Researcher: The target is primosomal replication protein N from Betaproteobacteria: MLTGKLLELAALRYTPAGIPALNFRIVHHSQQVEAGSPRLVECEMPALALGQTALLLAGAKPGDALRLTGFLAAKSLKSRTPVLHVNEIEFLEGIDHGI

The starting minibinder is: SESERRFAKAMAMMLEYARLLKRYSKKLWLKIFFRAAPRLRAFMRDEMGLSDGQVDVVLNEVERRLRQQ

Modelled complex:
């Protein structure tokens, strides 16, 4: 489970298999304790939503706060860059900052 | 017909969307749905092949279900 803010969204499209798909990026900020010491965490991650999860994101905007559940997978057979594959999304209270 | 099959597929998909949206956005569903509508309309037209009239019927039923829940 990961909380973060939406940075950018691609267009909602079908995969070749006829499944809705949406590529996006998310940024995570938190403070953790590691080996007894506080650590500020910032991490950007490319992400992919498929199916109903992709449809849910159609209403999201950059700056929206989200809670995400999923798994990491390599971008492709040729690239080991991790992508977050999102299985579940929850919209958090802060999604309408200034609109 | 093929048109009826595409319409039935879109309706089923979008009714499940309505159920999940209400669950995962709680009181934010109205804002999120109306922000999503242009993209959902475009997706149903361009990727699923629905007519404008069919898209209207689907989105109207989605809204009805969201307000009902």
């Amino acid at each position: 489970m990961l909380t973060g803010k939406l940075l950018e969204l691609a267009a909602l499209r079908y995969t070749p298999a006829g499944i809705p798909a949406l590529n996006f990026r998310i940024v995570h900020h938190s403070q953790q304790v590691e080996a007894g010491s506080p650590r500020l965490v910032e991490c950007e991650m490319p992400a992919l939503a498929l199916g109903q999860t992709a449809l849910l994101l159609a209403g999201a905007k950059p700056g929206d706060a989200l809670r995400l559940t999923g798994f990491l997978a390599a971008k492709s057979l040729k690239s080991r860059t991790p992508v977050l594959h999102v299985n579940e999304i929850e919209f958090l209270e802060g999604i309408d900052h200034g609109i | 017909s093929e048109s009826e099959r595409r319409f039935a597929k879109a309706m089923a998909m979008m009714l499940e969307y309505a159920r999940l949206l209400k669950r995962y956005s709680k009181k934010l569903w109205l804002k999120i749905f109306f922000r999503a509508a242009p993209r959902l309309r475009a997706f149903m037209r361009d990727e699923m092949g629905l007519s404008d009239g069919q898209v209207d019927v689907v989105l109207n039923e989605v809204e009805r279900r969201l307000r009902q829940q």

Modeller: All structures and changes in binding here are computed, and none has been confirmed by measurement.

Researcher: What happens if we mutate the binder's isoleucine 32 to serine, arginine 39 to leucine and phenylalanine 43 to tryptophan?

Modeller: That is predicted to be strongly deleterious. All three lie in the binder's second helix. In the parent, Ile32 touches the target's Gly59, Phe91 and Ile95, Arg39 meets its Leu9 and Ala58, and Phe43 rests against its Leu12, Arg13, Tyr14 and Pro20. The variant cannot be placed reliably, so its contacts are unknown.

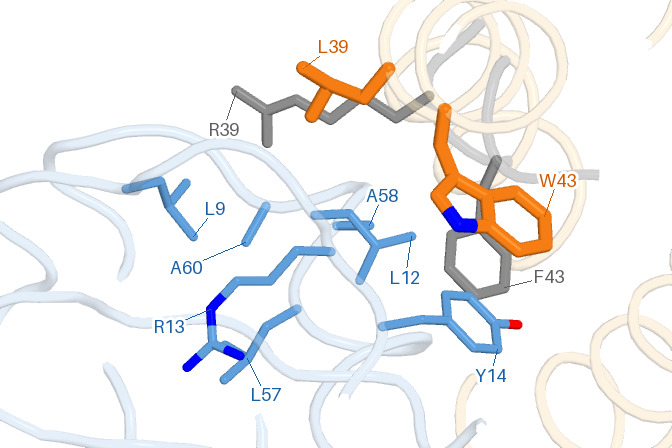
Phenylalanine 43 to tryptophan and arginine 39 to leucine near the target's Leu9, Tyr14 and Ala58, with old side chains gray, new ones orange and target residues blue. In every panel, a dashed line is a polar contact in that particular model; the discussion ignores those that don't recur across predictions.

Researcher: What about isoleucine 32 to glutamate with methionine 48 to lysine?

Modeller: It ranks far lower than the parent. Glu32 trades its nonpolar contacts for a hydrogen bond to the target's His97, while Lys48 keeps methionine's contact with target Tyr14 and adds a hydrogen bond. The binder's Arg35 also loses its salt bridge to target Asp64. The new bonds apparently cannot make up for those losses.

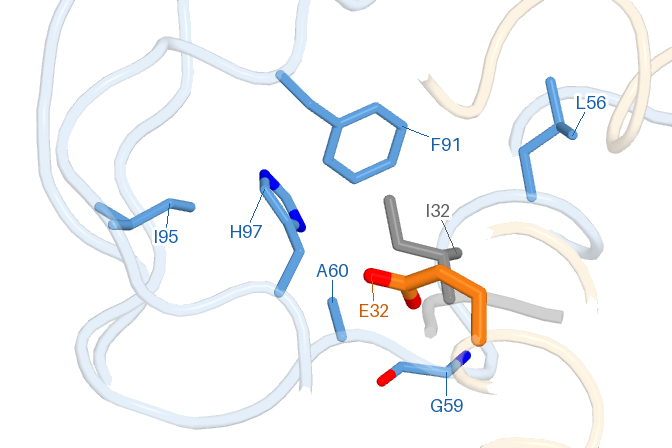
Isoleucine 32 to glutamate, with the target's Gly59, Phe91, Ile95 and His97.

Researcher: And glutamate 16 to aspartate, tyrosine 24 to leucine and arginine 35 to tyrosine?

Modeller: These are predicted to be neutral together, so the parent stays. The shorter Asp16, in the first helix, hardly reaches the target's Gln52. Leu24, in the loop, gives up tyrosine's contacts with target Glu88, Ile89 and Phe91. Tyr35 lies along the target's Gly59, Ala60 and Lys61 without arginine's salt bridge. Those interactions may be dispensable, or gains and losses may cancel.

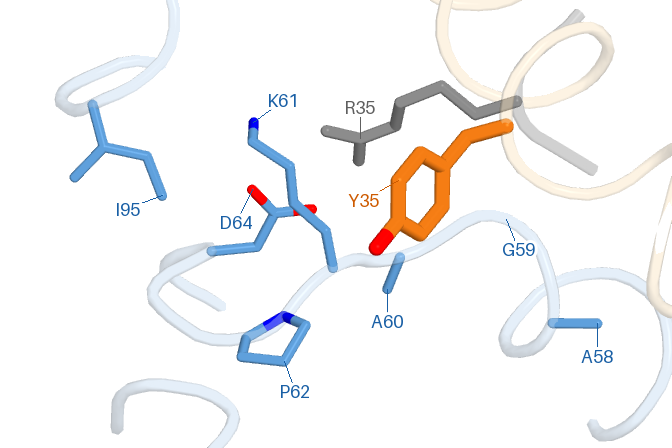
Arginine 35 to tyrosine, with the target's Gly59, Ala60, Lys61 and Asp64.

Researcher: Suppose we change glutamate 16 to phenylalanine, arginine 35 to valine and glutamate 47 to lysine.

Modeller: The prediction is strongly deleterious, with no dependable binding arrangement. The parent's Glu47 touches the target's Arg13 and Tyr14 and hydrogen bonds to the Tyr14 backbone. Lysine there could be repelled by that arginine, though the mutations facing target Gln52 and Gly59 may also contribute.

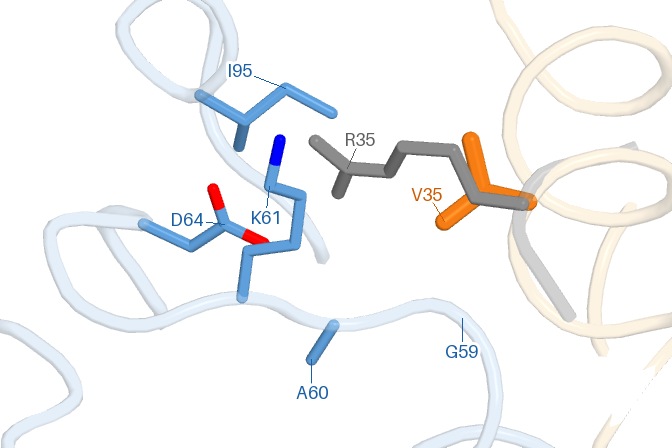
Arginine 35 to valine, overlaid on the parent's pose near the target's Gly59, Lys61 and Asp64.

Researcher: How does arginine 35 to tyrosine fare with phenylalanine 43 to asparagine?

Modeller: Far below the parent, and its position on the target is uncertain. Tyr35 was tolerated in another combination, so suspicion falls on Asn43. A small polar amide is probably a poor substitute for a ring lying against the target's Leu12, Tyr14 and Pro20.

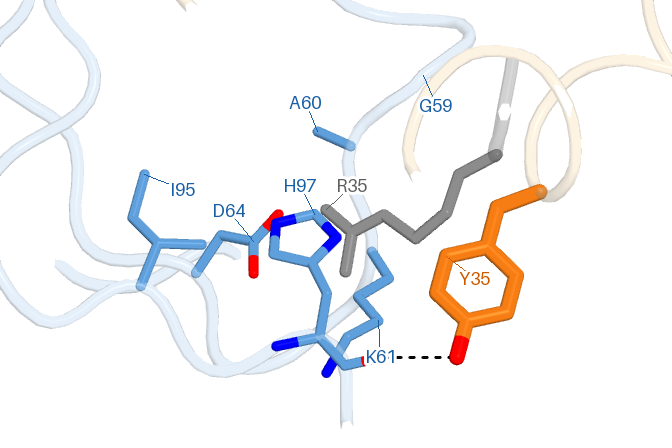
Arginine 35 to tyrosine, beside the target's Gly59, Lys61 and Asp64.

Researcher: What do lysine 31 to arginine and arginine 39 to glutamine do?

Modeller: The ranking is essentially unchanged, and the parent is retained. Lys31 only grazes the target's Asp96, and Arg31 finds no lasting partner. Gln39 touches target Leu12 and hydrogen bonds to the backbones of target Leu12 and Ala58. That may offset the backbone bond lost at binder Glu47, and it suggests position 39 can manage without a charge.

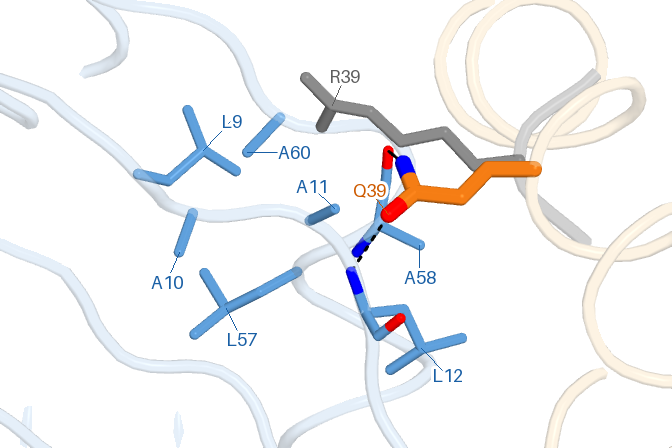
Arginine 39 to glutamine, with the target's Leu9, Leu12 and Ala58.

Researcher: Consider leucine 40 to isoleucine, glutamate 47 to leucine and methionine 48 to valine.

Modeller: That design ranks much lower. Ile40 loses leucine's contact with the target's Ala58, and Val48 no longer reaches target Tyr14. Leu47 still touches that tyrosine, but its side chain cannot hydrogen bond. Contacts between the first helix and target Gln52 also disappear, so the disturbance seems to spread across the interface.

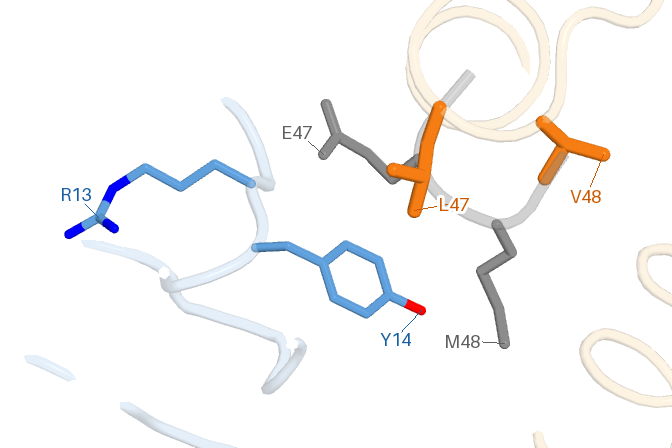
Glutamate 47 to leucine and methionine 48 to valine, beside the target's Arg13 and Tyr14.

Researcher: What of lysine 9 to isoleucine, arginine 35 to tyrosine and alanine 36 to tryptophan?

Modeller: A strongly deleterious effect is predicted, and no convincing complex emerges. In the parent, Lys9 merely brushes the target's Tyr14 and Gly18, whereas Ala36 sits against the target helix at Ala58. A spot filled by a methyl group may have no room for tryptophan, although this design doesn't isolate that mutation.

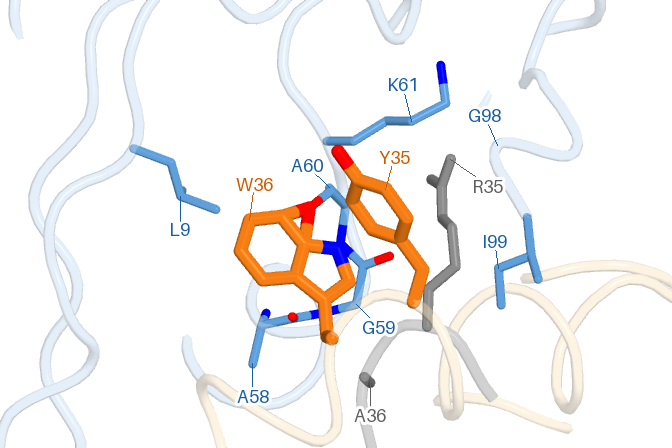
Arginine 35 to tyrosine and alanine 36 to tryptophan, near the target's Ala58, Gly59 and Lys61.

Researcher: And lysine 31 to arginine, alanine 36 to valine and phenylalanine 43 to methionine?

Modeller: This ranks far lower, again without a trustworthy placement. Arg31 was tolerated before, which points toward the other two. Branched valine may crowd the target's Ala58, and methionine, though hydrophobic, lacks the flat ring that meets target Tyr14 and Pro20.

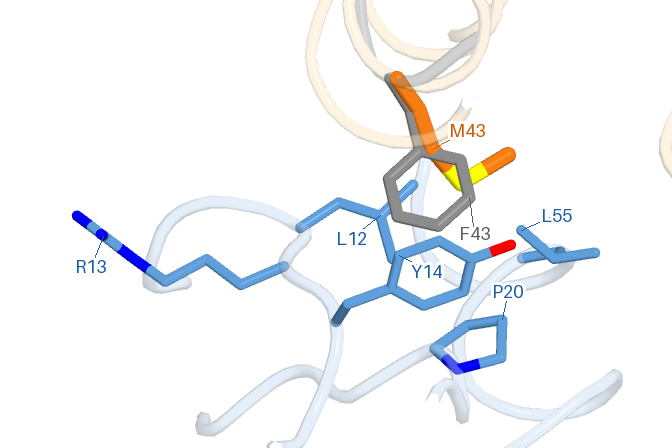
Phenylalanine 43 to methionine, overlaid on the parent's pose beside the target's Leu12, Tyr14 and Pro20.

Researcher: What if arginine 39 goes to alanine and leucine 40 to valine?

Modeller: The pair is predicted to be highly deleterious. Both parent residues touch the target's Ala58, and Arg39 also reaches its Leu9. Shortening both could leave that patch uncovered, but the modelled complex is too uncertain to show it.

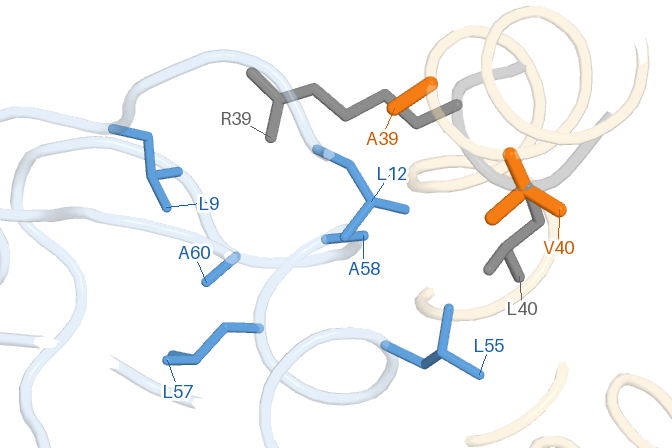
Arginine 39 to alanine and leucine 40 to valine, with the target's Leu9, Leu55 and Ala58.

Researcher: How about methionine 13 to glutamine with arginine 35 to aspartate?

Modeller: The design falls well below the parent. Gln13 keeps methionine's contacts with the target's Gln52 and Leu55, but sets a polar group against the leucine. Asp35 forms a salt bridge with target Lys61, giving up the bridge to target Asp64 and the hydrogen bond to the target's Gly59 backbone. The binder's Tyr17 also loses its backbone bond to target Gln52. These changes don't clearly explain so large a drop.

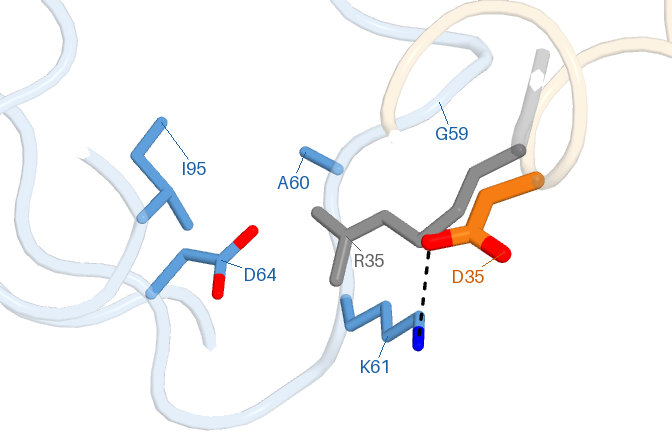
Arginine 35 to aspartate, with the target's Gly59, Lys61 and Asp64.

Researcher: What comes of alanine 36 to leucine and glutamate 47 to lysine?

Modeller: A much lower ranking, with the binder's position unresolved. Leucine adds bulk against the target's Ala58, and lysine brings a positive charge toward its Arg13. Both fit the patterns seen at these positions, and either could be responsible.

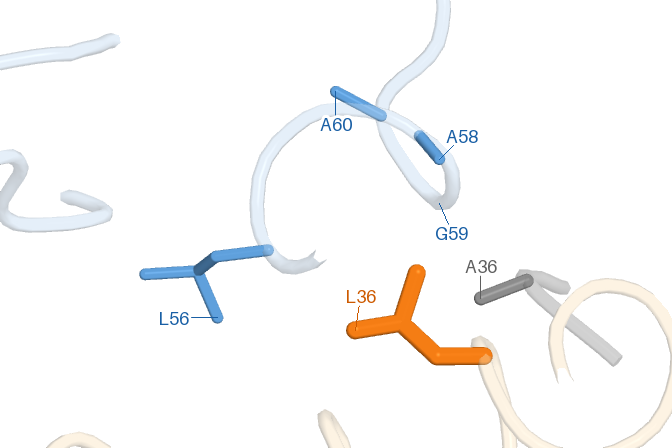
Alanine 36 to leucine, near the target's Leu56, Ala58 and Gly59.

Researcher: And leucine 28 to phenylalanine with tryptophan 29 to arginine?

Modeller: This is predicted to be beneficial and becomes the parent. Near the start of the second helix, Leu28 touched the target's Ile95, whereas Phe28 meets its Phe91, Glu93 and His97. The binder's Tyr24 also gains contact with target Phe91 and a hydrogen bond to its backbone. Neither residue at 29 holds a steady contact. Aromatic packing is a plausible explanation, though Arg29 could help indirectly.

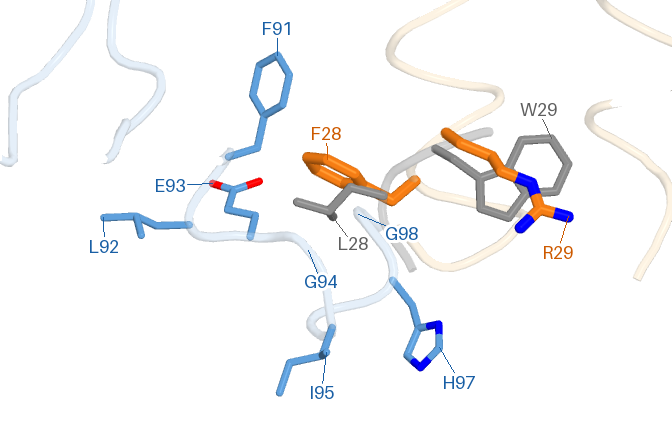
Leucine 28 to phenylalanine and tryptophan 29 to arginine, with the target's Phe91, Glu93 and His97.

Researcher: From that parent, what about arginine 23 to asparagine and arginine 35 to glutamine?

Modeller: The predicted effect is neutral, and neither is carried forward. Arg23 only skims the target's Ile89 and Glu90, and Asn23 makes no stable contact. Gln35 preserves the backbone hydrogen bond to target Gly59 and the contact with target Lys61. Losing the salt bridge to target Asp64 may be balanced by removing a like charge from beside that lysine.

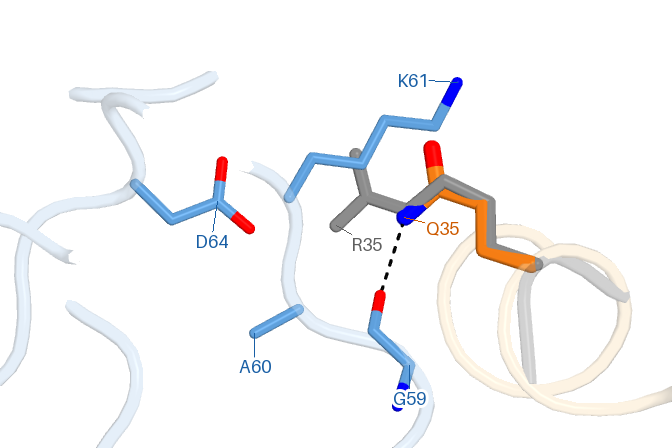
Arginine 35 to glutamine, with the target's Gly59, Lys61 and Asp64.

Researcher: Take tyrosine 17 to valine, arginine 39 to lysine and alanine 42 to lysine.

Modeller: That ranks higher, and all three enter the parent. Val17 keeps tyrosine's contacts with the target's Leu55 and Leu56. Lys39 retains the hydrogen bond that arginine makes in the parent to the target's Ala58 backbone, and position 42 has no steady partner either way. Binder residues 13 and 17 lose their backbone bonds to target Gln52, but Met13 reaches target Pro20, and binder Lys9 hydrogen bonds to target Tyr14 and the Gly18 backbone. The smaller valine may let the first helix settle differently, though no mutation can be credited alone.

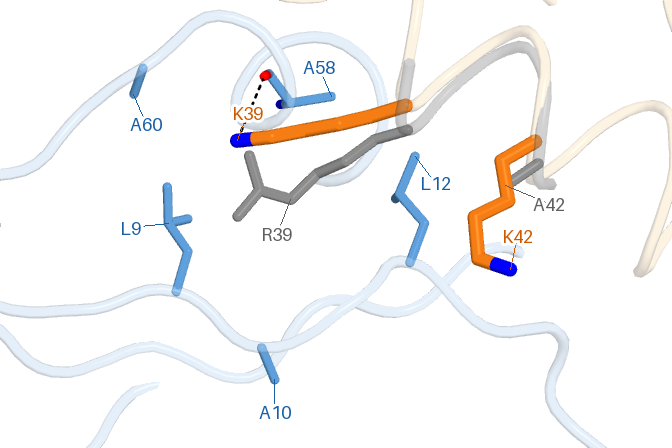
Arginine 39 to lysine and alanine 42 to lysine, near the target's Leu9, Leu12 and Ala58.

Researcher: What about phenylalanine 28 to tryptophan, lysine 39 to asparagine and phenylalanine 43 to leucine?

Modeller: Together they are predicted to be strongly deleterious. Trp28 still meets the target's Phe91 and Glu93. Asn39 keeps the backbone bond to target Ala58 but loses the packing there, and Leu43 keeps most of phenylalanine's neighbours but misses target Leu55. The binder's Val17, Leu40 and Glu47 also shed contacts, suggesting a looser fit overall.

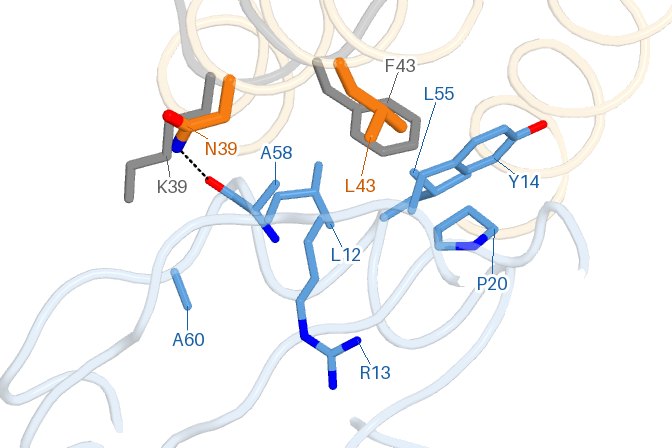
Phenylalanine 43 to leucine and lysine 39 to asparagine, with the target's Tyr14, Pro20, Leu55 and Ala58.

Researcher: Which design ranks best overall?

Modeller: The one carrying Val17, Phe28, Arg29, Lys39 and Lys42 ranks far above the start, with a confidently predicted interface: SESERRFAKAMAMMLEVARLLKRYSKKFRLKIFFRAAPKLRKFMRDEMGLSDGQVDVVLNEVERRLRQQ

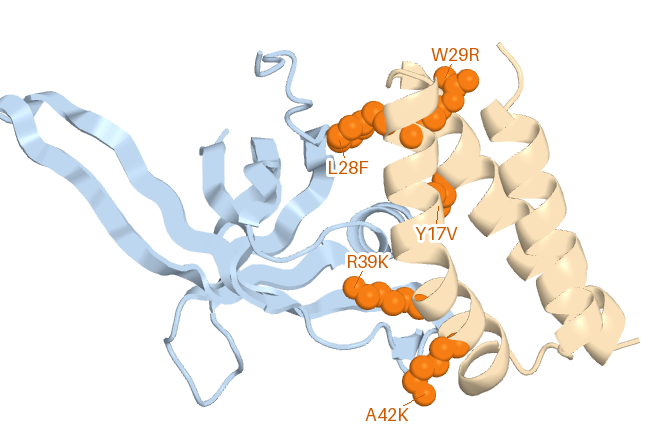
The final complex, with the target pale blue, the binder pale orange and side chains differing from the start as orange spheres.

Researcher: What does this target want from a binder?

Modeller: The predictions favor nonpolar coverage of the target helix around Leu55, Leu56 and Ala58, supplied by the binder's Met13, Val17, Leu21, Ala36 and Leu40. On one side, binder Phe43 covers target Leu12, Tyr14 and Pro20, while binder Lys9, Glu47 and Met48 engage that tyrosine. On the other, binder Tyr24, Phe28 and Ile32 gather around target Phe91.

Binder positions 35 and 39 appear more flexible. Arginine, glutamine or tyrosine is tolerated at 35, and a long polar side chain able to bond to the target backbone suits 39.

The predictions argue against enlarging the binder's Ala36, replacing Phe43, making Ile32 polar, or changing Leu40, Glu47 or Met48. Every design with such a mutation ranks far lower, though each carries other mutations too, so the individual costs remain inferences.